# Design review: a helical minibinder against a CdiI immunity protein domain

The target was a CdiI immunity protein domain-containing protein from Caproicibacter, and the sequence shown may be just one domain of it.

Target sequence: MRTLSEKAYLSMFYVIDAYYSVHPTDSVGSLLSDLSPFIFKDSISADPAAYDDFCDCFAKTAKGREVDDVDVGYQAAKSFLQFYNDEFGFELENLIRDFSYEDYKKAYHSLK

Starting 78-residue binder: SERDEIIALLTEKFLEALKEAEEFLKNNPKATKKERAKKFEPVKLYQWLLYRTAGGEPSELFEENRDVLDLSRGGRYQ

Predicted starting complex, target first:
């Protein structure tokens, strides 16, 4: 059973992965490598800092409340991407602009 | 096969990039998060391309090098 933050995180990953299939830039590819839940069996993110950073964004967006709200998850994902763009120099401006709310909702509601 | 040849090439590129990034960290202990992330970009790209090309097959390679891979953002381990 997934936590709310895990569900929101995985929804973000799947939207980014779908974006990469159409726009395979090196920056998005390297980001997906860090975010992937499939590289290491014992970690939801290949780089463990990535999930921790997402959880910080999720907690701030939810204002410390426990919220099963797709809109909170979506906003947390955009905040996370902006943070990585600014802090680590990933070139994510186009991804952030094009980060699909409709695709995010589909992923979010398909996860259990 | 062509797929096996591509996997071998990507493995070589991954390990080469990883060695260069590791040497960069040794020579630049005060590197910023942006500088570390930039140096590790080809490492992470080749890791992703290997994963997409080979699926789960290279997981032992990634596990053997996990400690160095984790250094890209300040060496946090979970």
């Amino acid at each position: 059973m997934r936590t709310l933050s895990e569900k929101a995180y995985l929804s973000m990953f799947y939207v980014i992965d779908a974006y990469y299939s159409v726009h395979p830039t090196d920056s998005v590819g390297s980001l997906l490598s860090d975010l992937s839940p499939f590289i290491f069996k014992d970690s939801i993110s290949a780089d463990p800092a990535a999930y921790d950073d997402f959880c910080d964004c999720f907690a701030k967006t939810a204002k410390g409340r426990e919220v099963d709200d797709v809109d909170v998850g979506y906003q947390a994902a955009k905040s996370f991407l902006q943070f990585y763009n600014d802090e680590f120099g990933f070139e994510l401006e186009n991804l952030i602009r094009d980060f699909s709310y409709e695709d995010y909702k589909k992923a979010y509601h398909s996860l259990k | 096969s062509e797929r096996d040849e591509i996997i071998a090439l990507l493995t070589e590129k991954f390990l080469e990039a990883l060695k260069e990034a590791e040497e960069f960290l040794k020579n630049n202990p005060k590197a910023t998060k942006k500088e570390r992330a930039k140096k590790f970009e080809p490492v992470k790209l080749y890791q992703w391309l290997l994963y997409r090309t080979a699926g789960g097959e290279p997981s032992e390679l990634f596990e053997e090098n996990r400690d160095v891979l984790d250094l890209s953002r300040g060496g946090r381990y979970q």

The site combined a helical face, including target Tyr20, Ser33 and Asp34, with two loop patches, one running from Phe38 to Phe40 and the other from Phe88 to Phe90. The binder met it mainly with its second and third helices.

All structures were computed, and every binding outcome is a prediction from a modeled interface, not a measurement. A script chose each round's mutations and applied them to the current lead, the best design up to that point.

## The helical face and the Phe40 loop

In round 1, the L49H+R66F substitution reduced predicted affinity. Binder Leu49 had only grazed target Tyr20, while binder Arg66 had rested on target Phe40 and formed a salt bridge with Asp42. Phenylalanine cannot supply that charge, a possible cost, but the variant could not be placed reliably. The starting design remained the lead.

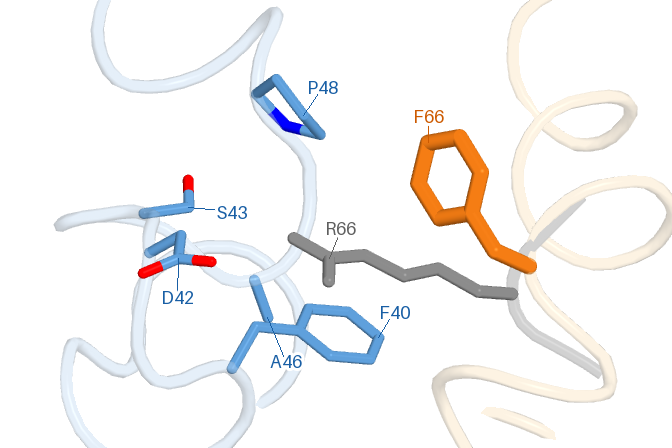
R66F near target Phe40 and Asp42, with the old side chain gray, the new one orange and target residues blue. Each close-up shows one of several predicted models, with close polar atoms joined by dashes; the text counts only contacts that most of the models share.

Round 2 brought K34Q+L45F+Q47R+Y51W, and the predicted consequence was greatly weakened binding. Binder Leu45 had lain against target Asp26 and Gly29, binder Gln47 had hydrogen-bonded to target Ser33, and binder Tyr51 had covered target Phe38 and Ile39. All three grew larger, perhaps crowding the interface, while the Lys34 change came beside target Glu87. No dependable pose emerged, and the variant was dropped.

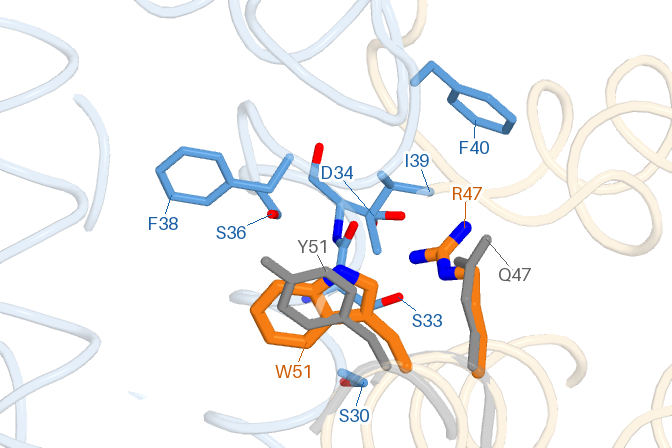
Y51W and Q47R, laid onto the earlier pose, near target Ser33, Phe38 and Ile39.

When F62L+Q78G was introduced in round 3, predicted binding held steady. Binder Leu62 barely reached target Ile39 and Phe40, which phenylalanine had covered, and the binder's terminal position 78 had no lasting contact either way. Binder Leu69 gained contact with target Ala46 and Asp47, possibly compensating. The lead was unchanged.

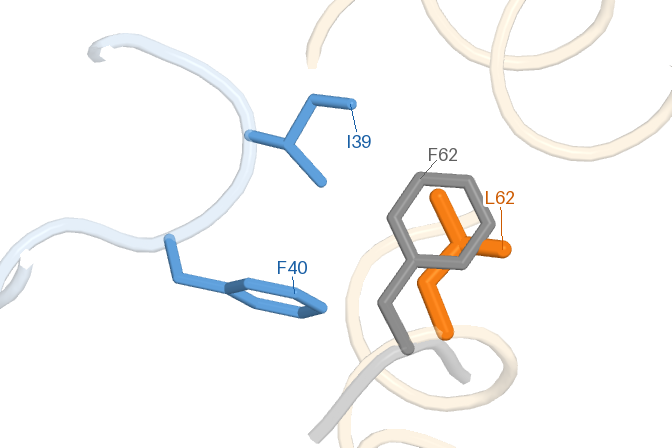
F62L beside target Ile39 and Phe40.

## The binder's tail and central helix

Honestly, round 4's L49M+F62L+R73T+R76M mutant looked like a long step backward in the model, and it was discarded. Binder Arg73, in the tail loop, had formed salt bridges with target Asp34 and Asp47, which short, neutral threonine cannot make. That was a plausible cost, though four mutations and an uncertain pose left the cause open.

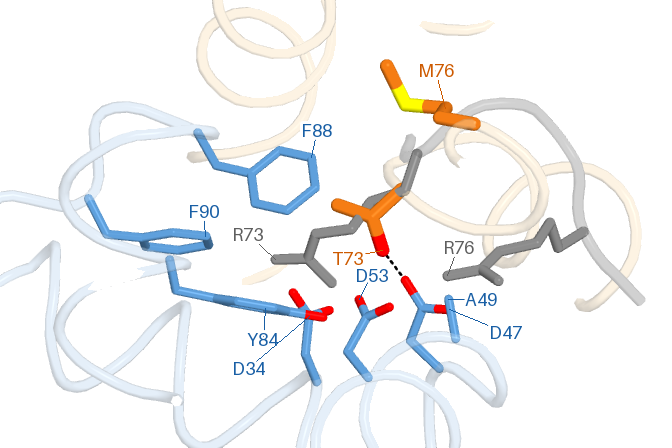
R73T and R76M near target Asp34, Asp47 and Tyr84.

Round 5's K33Q+E41A+Y51E+R73N variant was expected to bind more weakly than the current lead and was set aside. Binder Gln33 stayed against target Phe88 but lacked lysine's salt bridge to Glu87, and binder Asn73 lost both of arginine's. Binder Glu51 traded contact with target Phe38 for a hydrogen bond to Ser36, while binder Ala41 bonded through the backbone to target Ser30. Making the binder more negative probably suited this acidic site poorly.

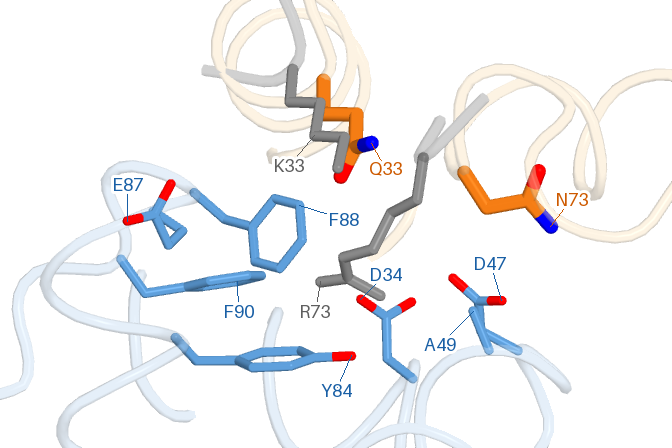
R73N and K33Q near target Asp34, Asp47, Glu87 and Phe88.

The K44P+Q47E substitution in round 6 sharply reduced predicted affinity, left no credible pose and was not kept. Binder Lys44 had paired with target Asp34, and both it and Gln47 had hydrogen-bonded to target Ser33. Proline removes the charge and tends to disrupt helices, while glutamate may have been repelled by the acidic surface.

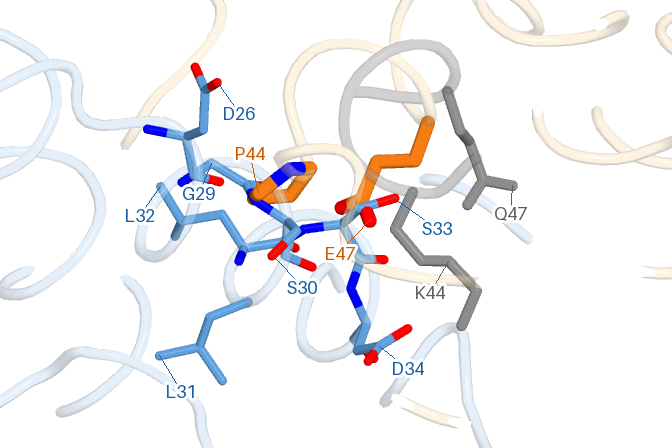
K44P and Q47E, overlaid on the earlier pose, near target Ser30, Ser33 and Asp34.

For L45P+L49I+R66S+D70Q in round 7, the computed consequence was much weaker binding, so the lead stood. Glutamine removed a binder charge close to target Asp47, but serine could not replace binder Arg66's salt bridge, and proline again fell within the central helix. The model could not settle on a pose, so these explanations remained inferences.

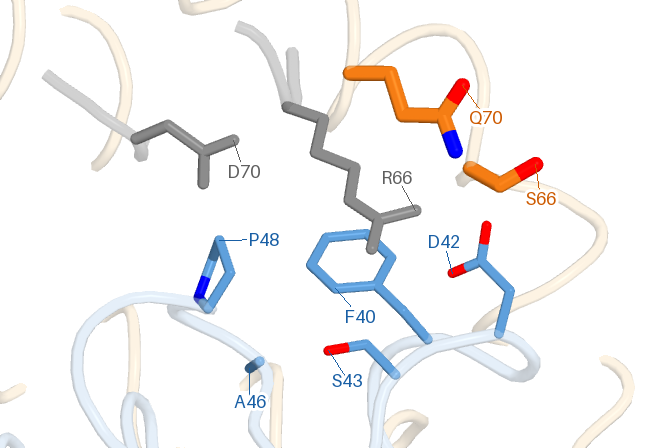
D70Q and R66S, superimposed on the earlier pose, near target Phe40, Asp42 and Pro48.

## The two aromatic loops

When A8K+E41R was introduced in round 8, predicted binding improved greatly, and the variant became the current lead. Binder Glu41 had hydrogen-bonded to target Ser27. Arginine instead lay against target Ser30 and Phe90 and hydrogen-bonded to the backbone of Phe88 and Gly89. Its long side chain can donate to backbone carbonyls, which a charged glutamate cannot. Binder position 8 made no stable contact before or after, so Arg41 was the likelier contributor, although it was not tested alone.

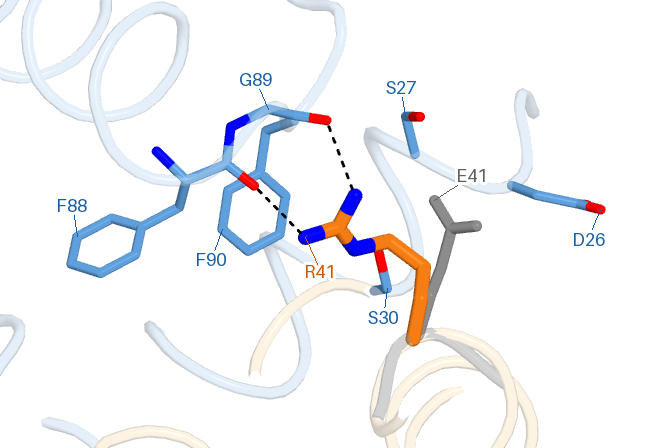
E41R among target Ser27, Ser30, Phe88, Gly89 and Phe90.

Round 9's Y51Q+R52W mutant frankly looked like a step backward in the prediction and was dropped. Binder Gln51 still touched target Ile39 but no longer Phe38. Binder Arg52 had formed a salt bridge with target Asp17, leaned on Tyr20 and hydrogen-bonded to Ser21, whereas tryptophan found no consistent partner. Either loss could have mattered.

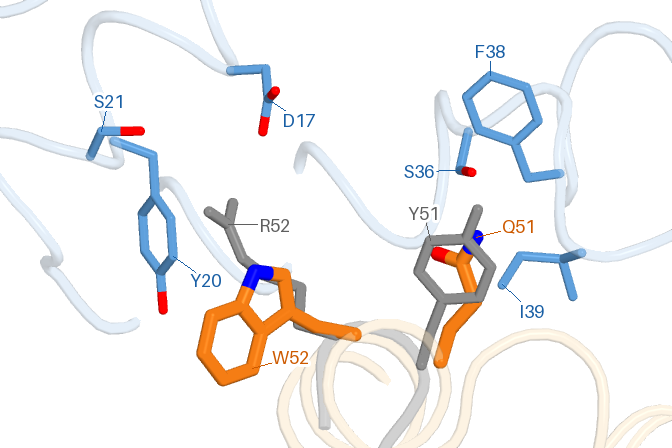
Y51Q and R52W near target Asp17, Tyr20, Phe38 and Ile39.

The R41P+F62D+R73T+Y77L variant of round 10 was predicted to bind far more weakly than the current lead, and it went no further. No reliable complex was obtained. Proline could not reproduce binder Arg41's hydrogen bonds, aspartate put a charge where binder Phe62 had met hydrophobic target Ile39 and Phe40, and threonine removed the charge at binder position 73. Any of these might have contributed.

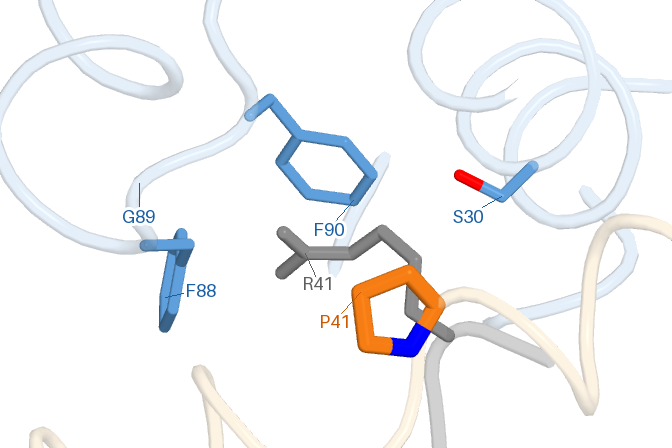
R41P, placed on the earlier pose, beside target Ser30, Phe88, Gly89 and Phe90.

In round 11, the K33Q+K38I+D70S+Q78H substitution enhanced predicted affinity, and all four mutations were carried forward. Binder Gln33 kept lysine's contact with target Phe88, binder Ile38 newly brushed the same ring, and binder Lys34 gained contact with target Glu87. Binder Ser70 and His78 made no lasting contacts. Shedding binder Asp70's charge near an acidic surface may have helped, but these small changes did not clearly explain the gain.

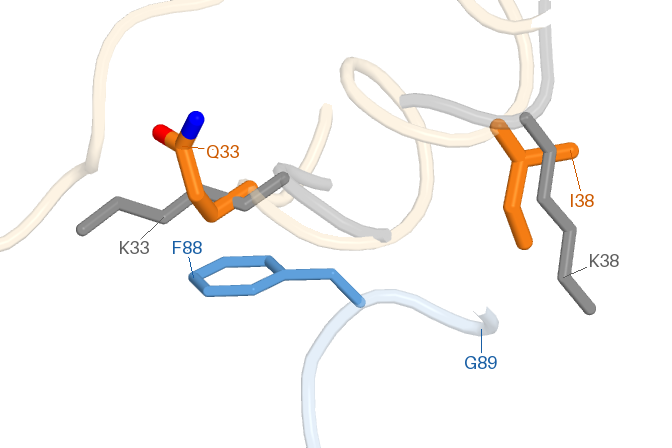
K33Q and K38I beside target Phe88 and Gly89.

## The acidic residues and their neighbors

Round 12 introduced R52Q+R66N+L69I+R73Y, with greatly weakened binding as the modeled consequence. Binder Gln52 lost the salt bridge to target Asp17 and hardly reached Tyr20. Binder Asn66 stayed on target Phe40 but lost the bridge to Asp42. Binder Ile69 made no stable contact, and Tyr73 settled against target Asp47. Removing three arginines opposite an acidic surface was the likeliest explanation, and the lead was retained.

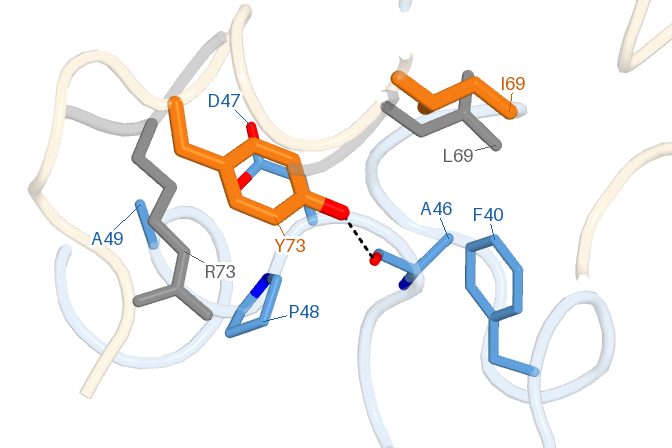
R73Y and L69I near target Phe40, Asp47 and Ala49.

With R41L+Y51E+F62L+Y77G introduced in round 13, predicted binding declined steeply and the pose became uncertain. Leucine's side chain could not donate binder Arg41's hydrogen bonds, and glutamate replaced the binder ring that had covered target Phe38 and Ile39. F62L had been tolerated in round 3, making those two changes stronger suspects. The variant was rejected.

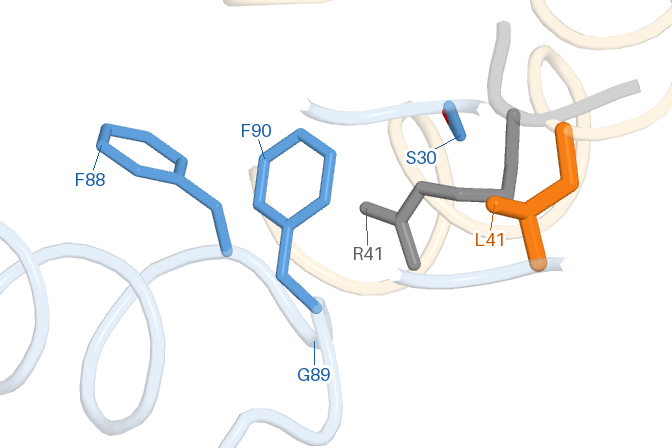
R41L beside target Ser30, Phe88, Gly89 and Phe90.

Round 14's R41E+R52S+R73M+R76K mutant honestly looked like a major setback in the model and was not adopted. It replaced the binder arginines that had engaged the target's Phe88 loop and Asp17, and it lowered the binder's net charge considerably. Both effects could have hurt, but there was no trustworthy pose to check.

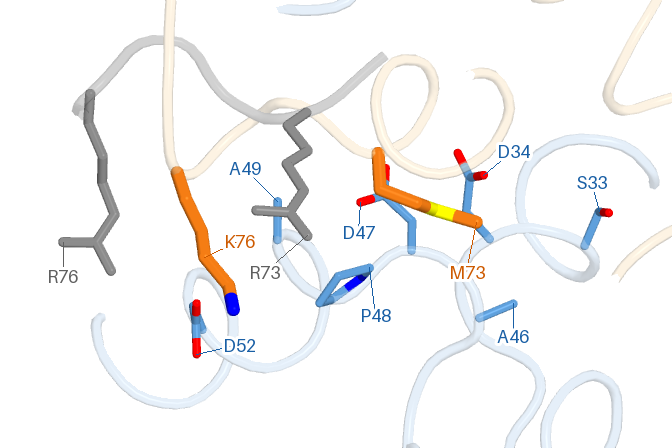
R73M and R76K, laid onto the earlier pose, near target Asp47, Ala49 and Asp52.

## The Phe88 edge and the groove around Ser30

The E16Q+Q33H variant in round 15 was expected to show weaker binding than the current lead, which stayed in place. Binder position 16 had no stable target contact in either form. Binder His33 only skimmed target Phe88, where glutamine had rested, and binder Gln47 lost contact with target Ile39. The looser fit may have accounted for the decline.

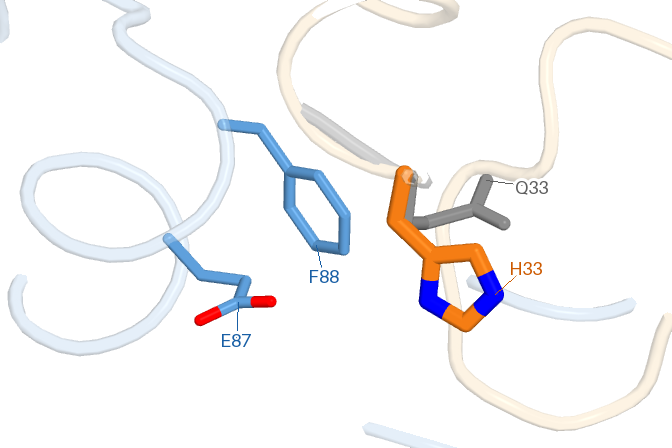
Q33H beside target Glu87 and Phe88.

Round 16's K44R+N65L+R66K+R76Q substitution strongly reduced predicted affinity and was discarded. Binder positions 65 and 76 had made no lasting contacts, and the other two swaps kept the positive charges facing target Asp34 and Asp42. Side-chain shape may therefore have mattered as well as charge, though no firm pose was available to show how.

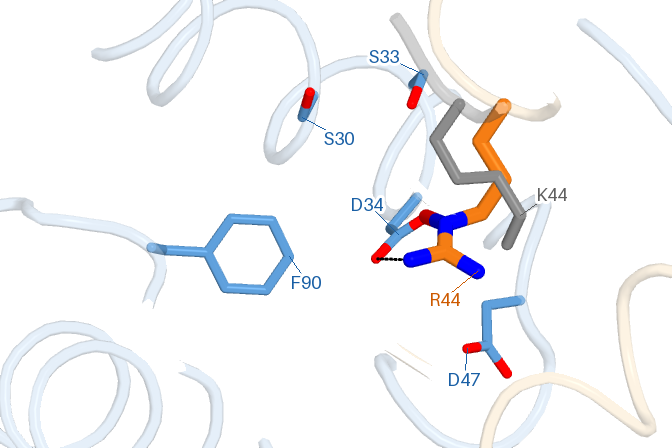
K44R near target Ser30, Ser33, Asp34 and Asp47.

The predicted consequence of Q33H+L45F in round 17 was weakened binding, and neither mutation was kept. Binder His33 maintained contact with target Phe88 this time. Binder Phe45 retained leucine's contact with target Asp26 and added Gly29 and a backbone hydrogen bond to Ser30. Binder Arg73 gained salt bridges, while Lys44 lost its close packing against target Asp34. On balance, the contacts did not explain the decline.

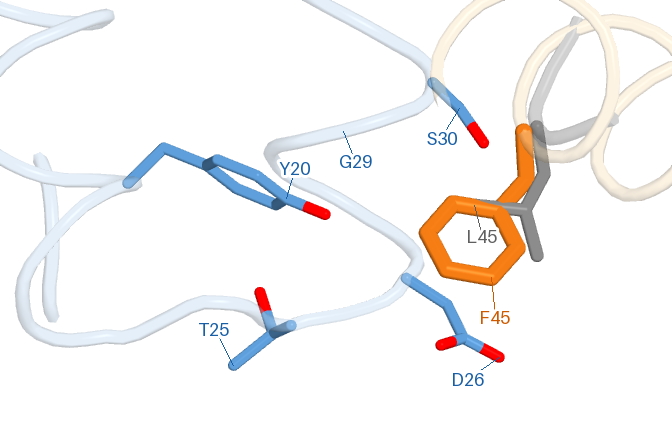
L45F near target Asp26, Gly29 and Ser30.

When K44R+L45F was introduced in round 18, predicted binding fell sharply, leaving the lead unchanged. Binder Arg44 kept lysine's contacts and added a salt bridge to target Asp47, and binder Phe45 stayed on target Asp26. Binder Gln47 did lose target Ile39, but the contacts hardly accounted for so large a drop. Together with round 16, this suggested that arginine fitted position 44 less well than lysine.

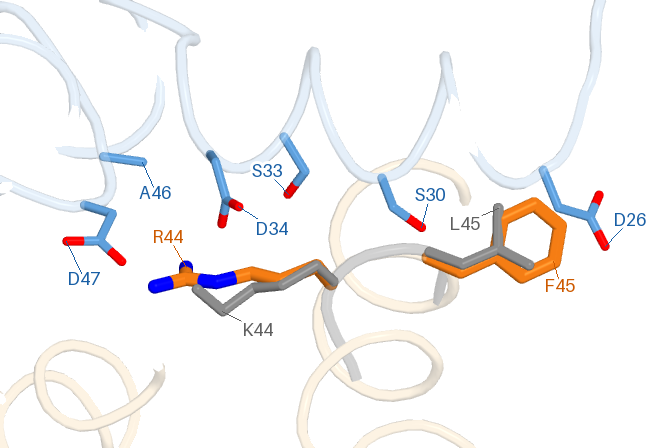
K44R and L45F near target Asp26, Ser30, Asp34 and Asp47.

Round 19's R41E+R76S mutant looked, frankly, like a large step backward in the prediction and was dropped. Binder Glu41 lost the hydrogen bonds to the target's Phe88 loop and only brushed Asp26, Ser27 and Ser30. Binder position 76 went from no stable contact to grazing target Ala49. Since binder Lys8 was still present, this supported Arg41 as the main source of round 8's gain, though R76S could have shared in the loss.

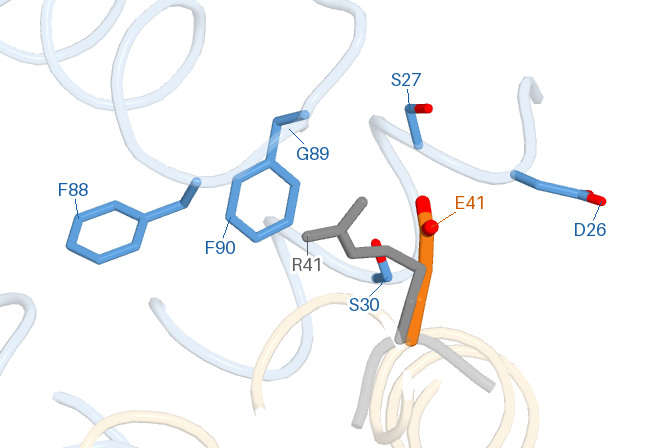
R41E among target Asp26, Ser27, Ser30 and Phe88.

## The overall lead

The best design came from round 11 and carried A8K+K33Q+K38I+E41R+D70S+Q78H. Its interface was modeled with confidence, and it was predicted to bind far better than the starting design.

Final sequence: SERDEIIKLLTEKFLEALKEAEEFLKNNPKATQKERAIKFRPVKLYQWLLYRTAGGEPSELFEENRDVLSLSRGGRYH

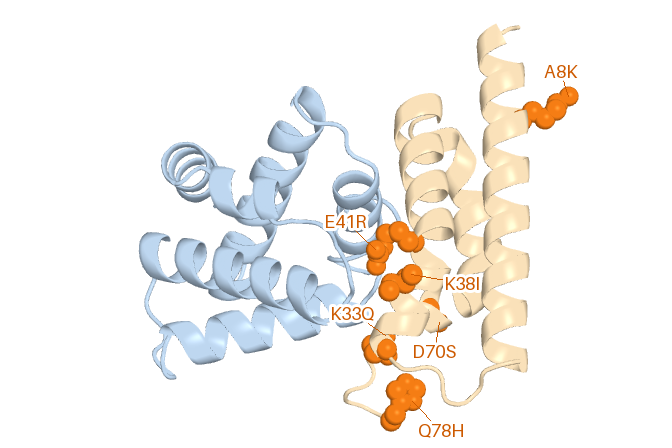
The whole final complex, with the target pale blue, the binder pale orange and side chains that differ from the start as orange spheres.

## What this target wants

The predictions favored well-placed positive side chains around a hydrophobic center. The best-supported choice was binder Arg41, donating hydrogen bonds to the backbone of target Phe88 and Gly89. Binder Lys44, Arg52 and Arg66 paired with target Asp34, Asp17 and Asp42, respectively.

At the center, binder Trp48, which was never mutated, lay against target Tyr20, Gly29, Leu32 and Ser33. Binder Gln47 hydrogen-bonded to target Ser33, and binder Leu45 met target Asp26. Aromatic binder Tyr51 and Phe62 covered the target's Phe38 to Phe40 loop, although leucine appeared tolerable at 62. Binder Gln33, Lys34 and Ala37 flanked target Phe88.

The predictions argued against prolines in the central helix, acidic residues at binder positions 41, 47, 51 or 62, and removal of the salt-bridging side chains. Variants with His33, Arg44 or Phe45 in the binder also fared worse, sometimes despite added contacts. Because mutations always came in combinations, each of these preferences remained an inference.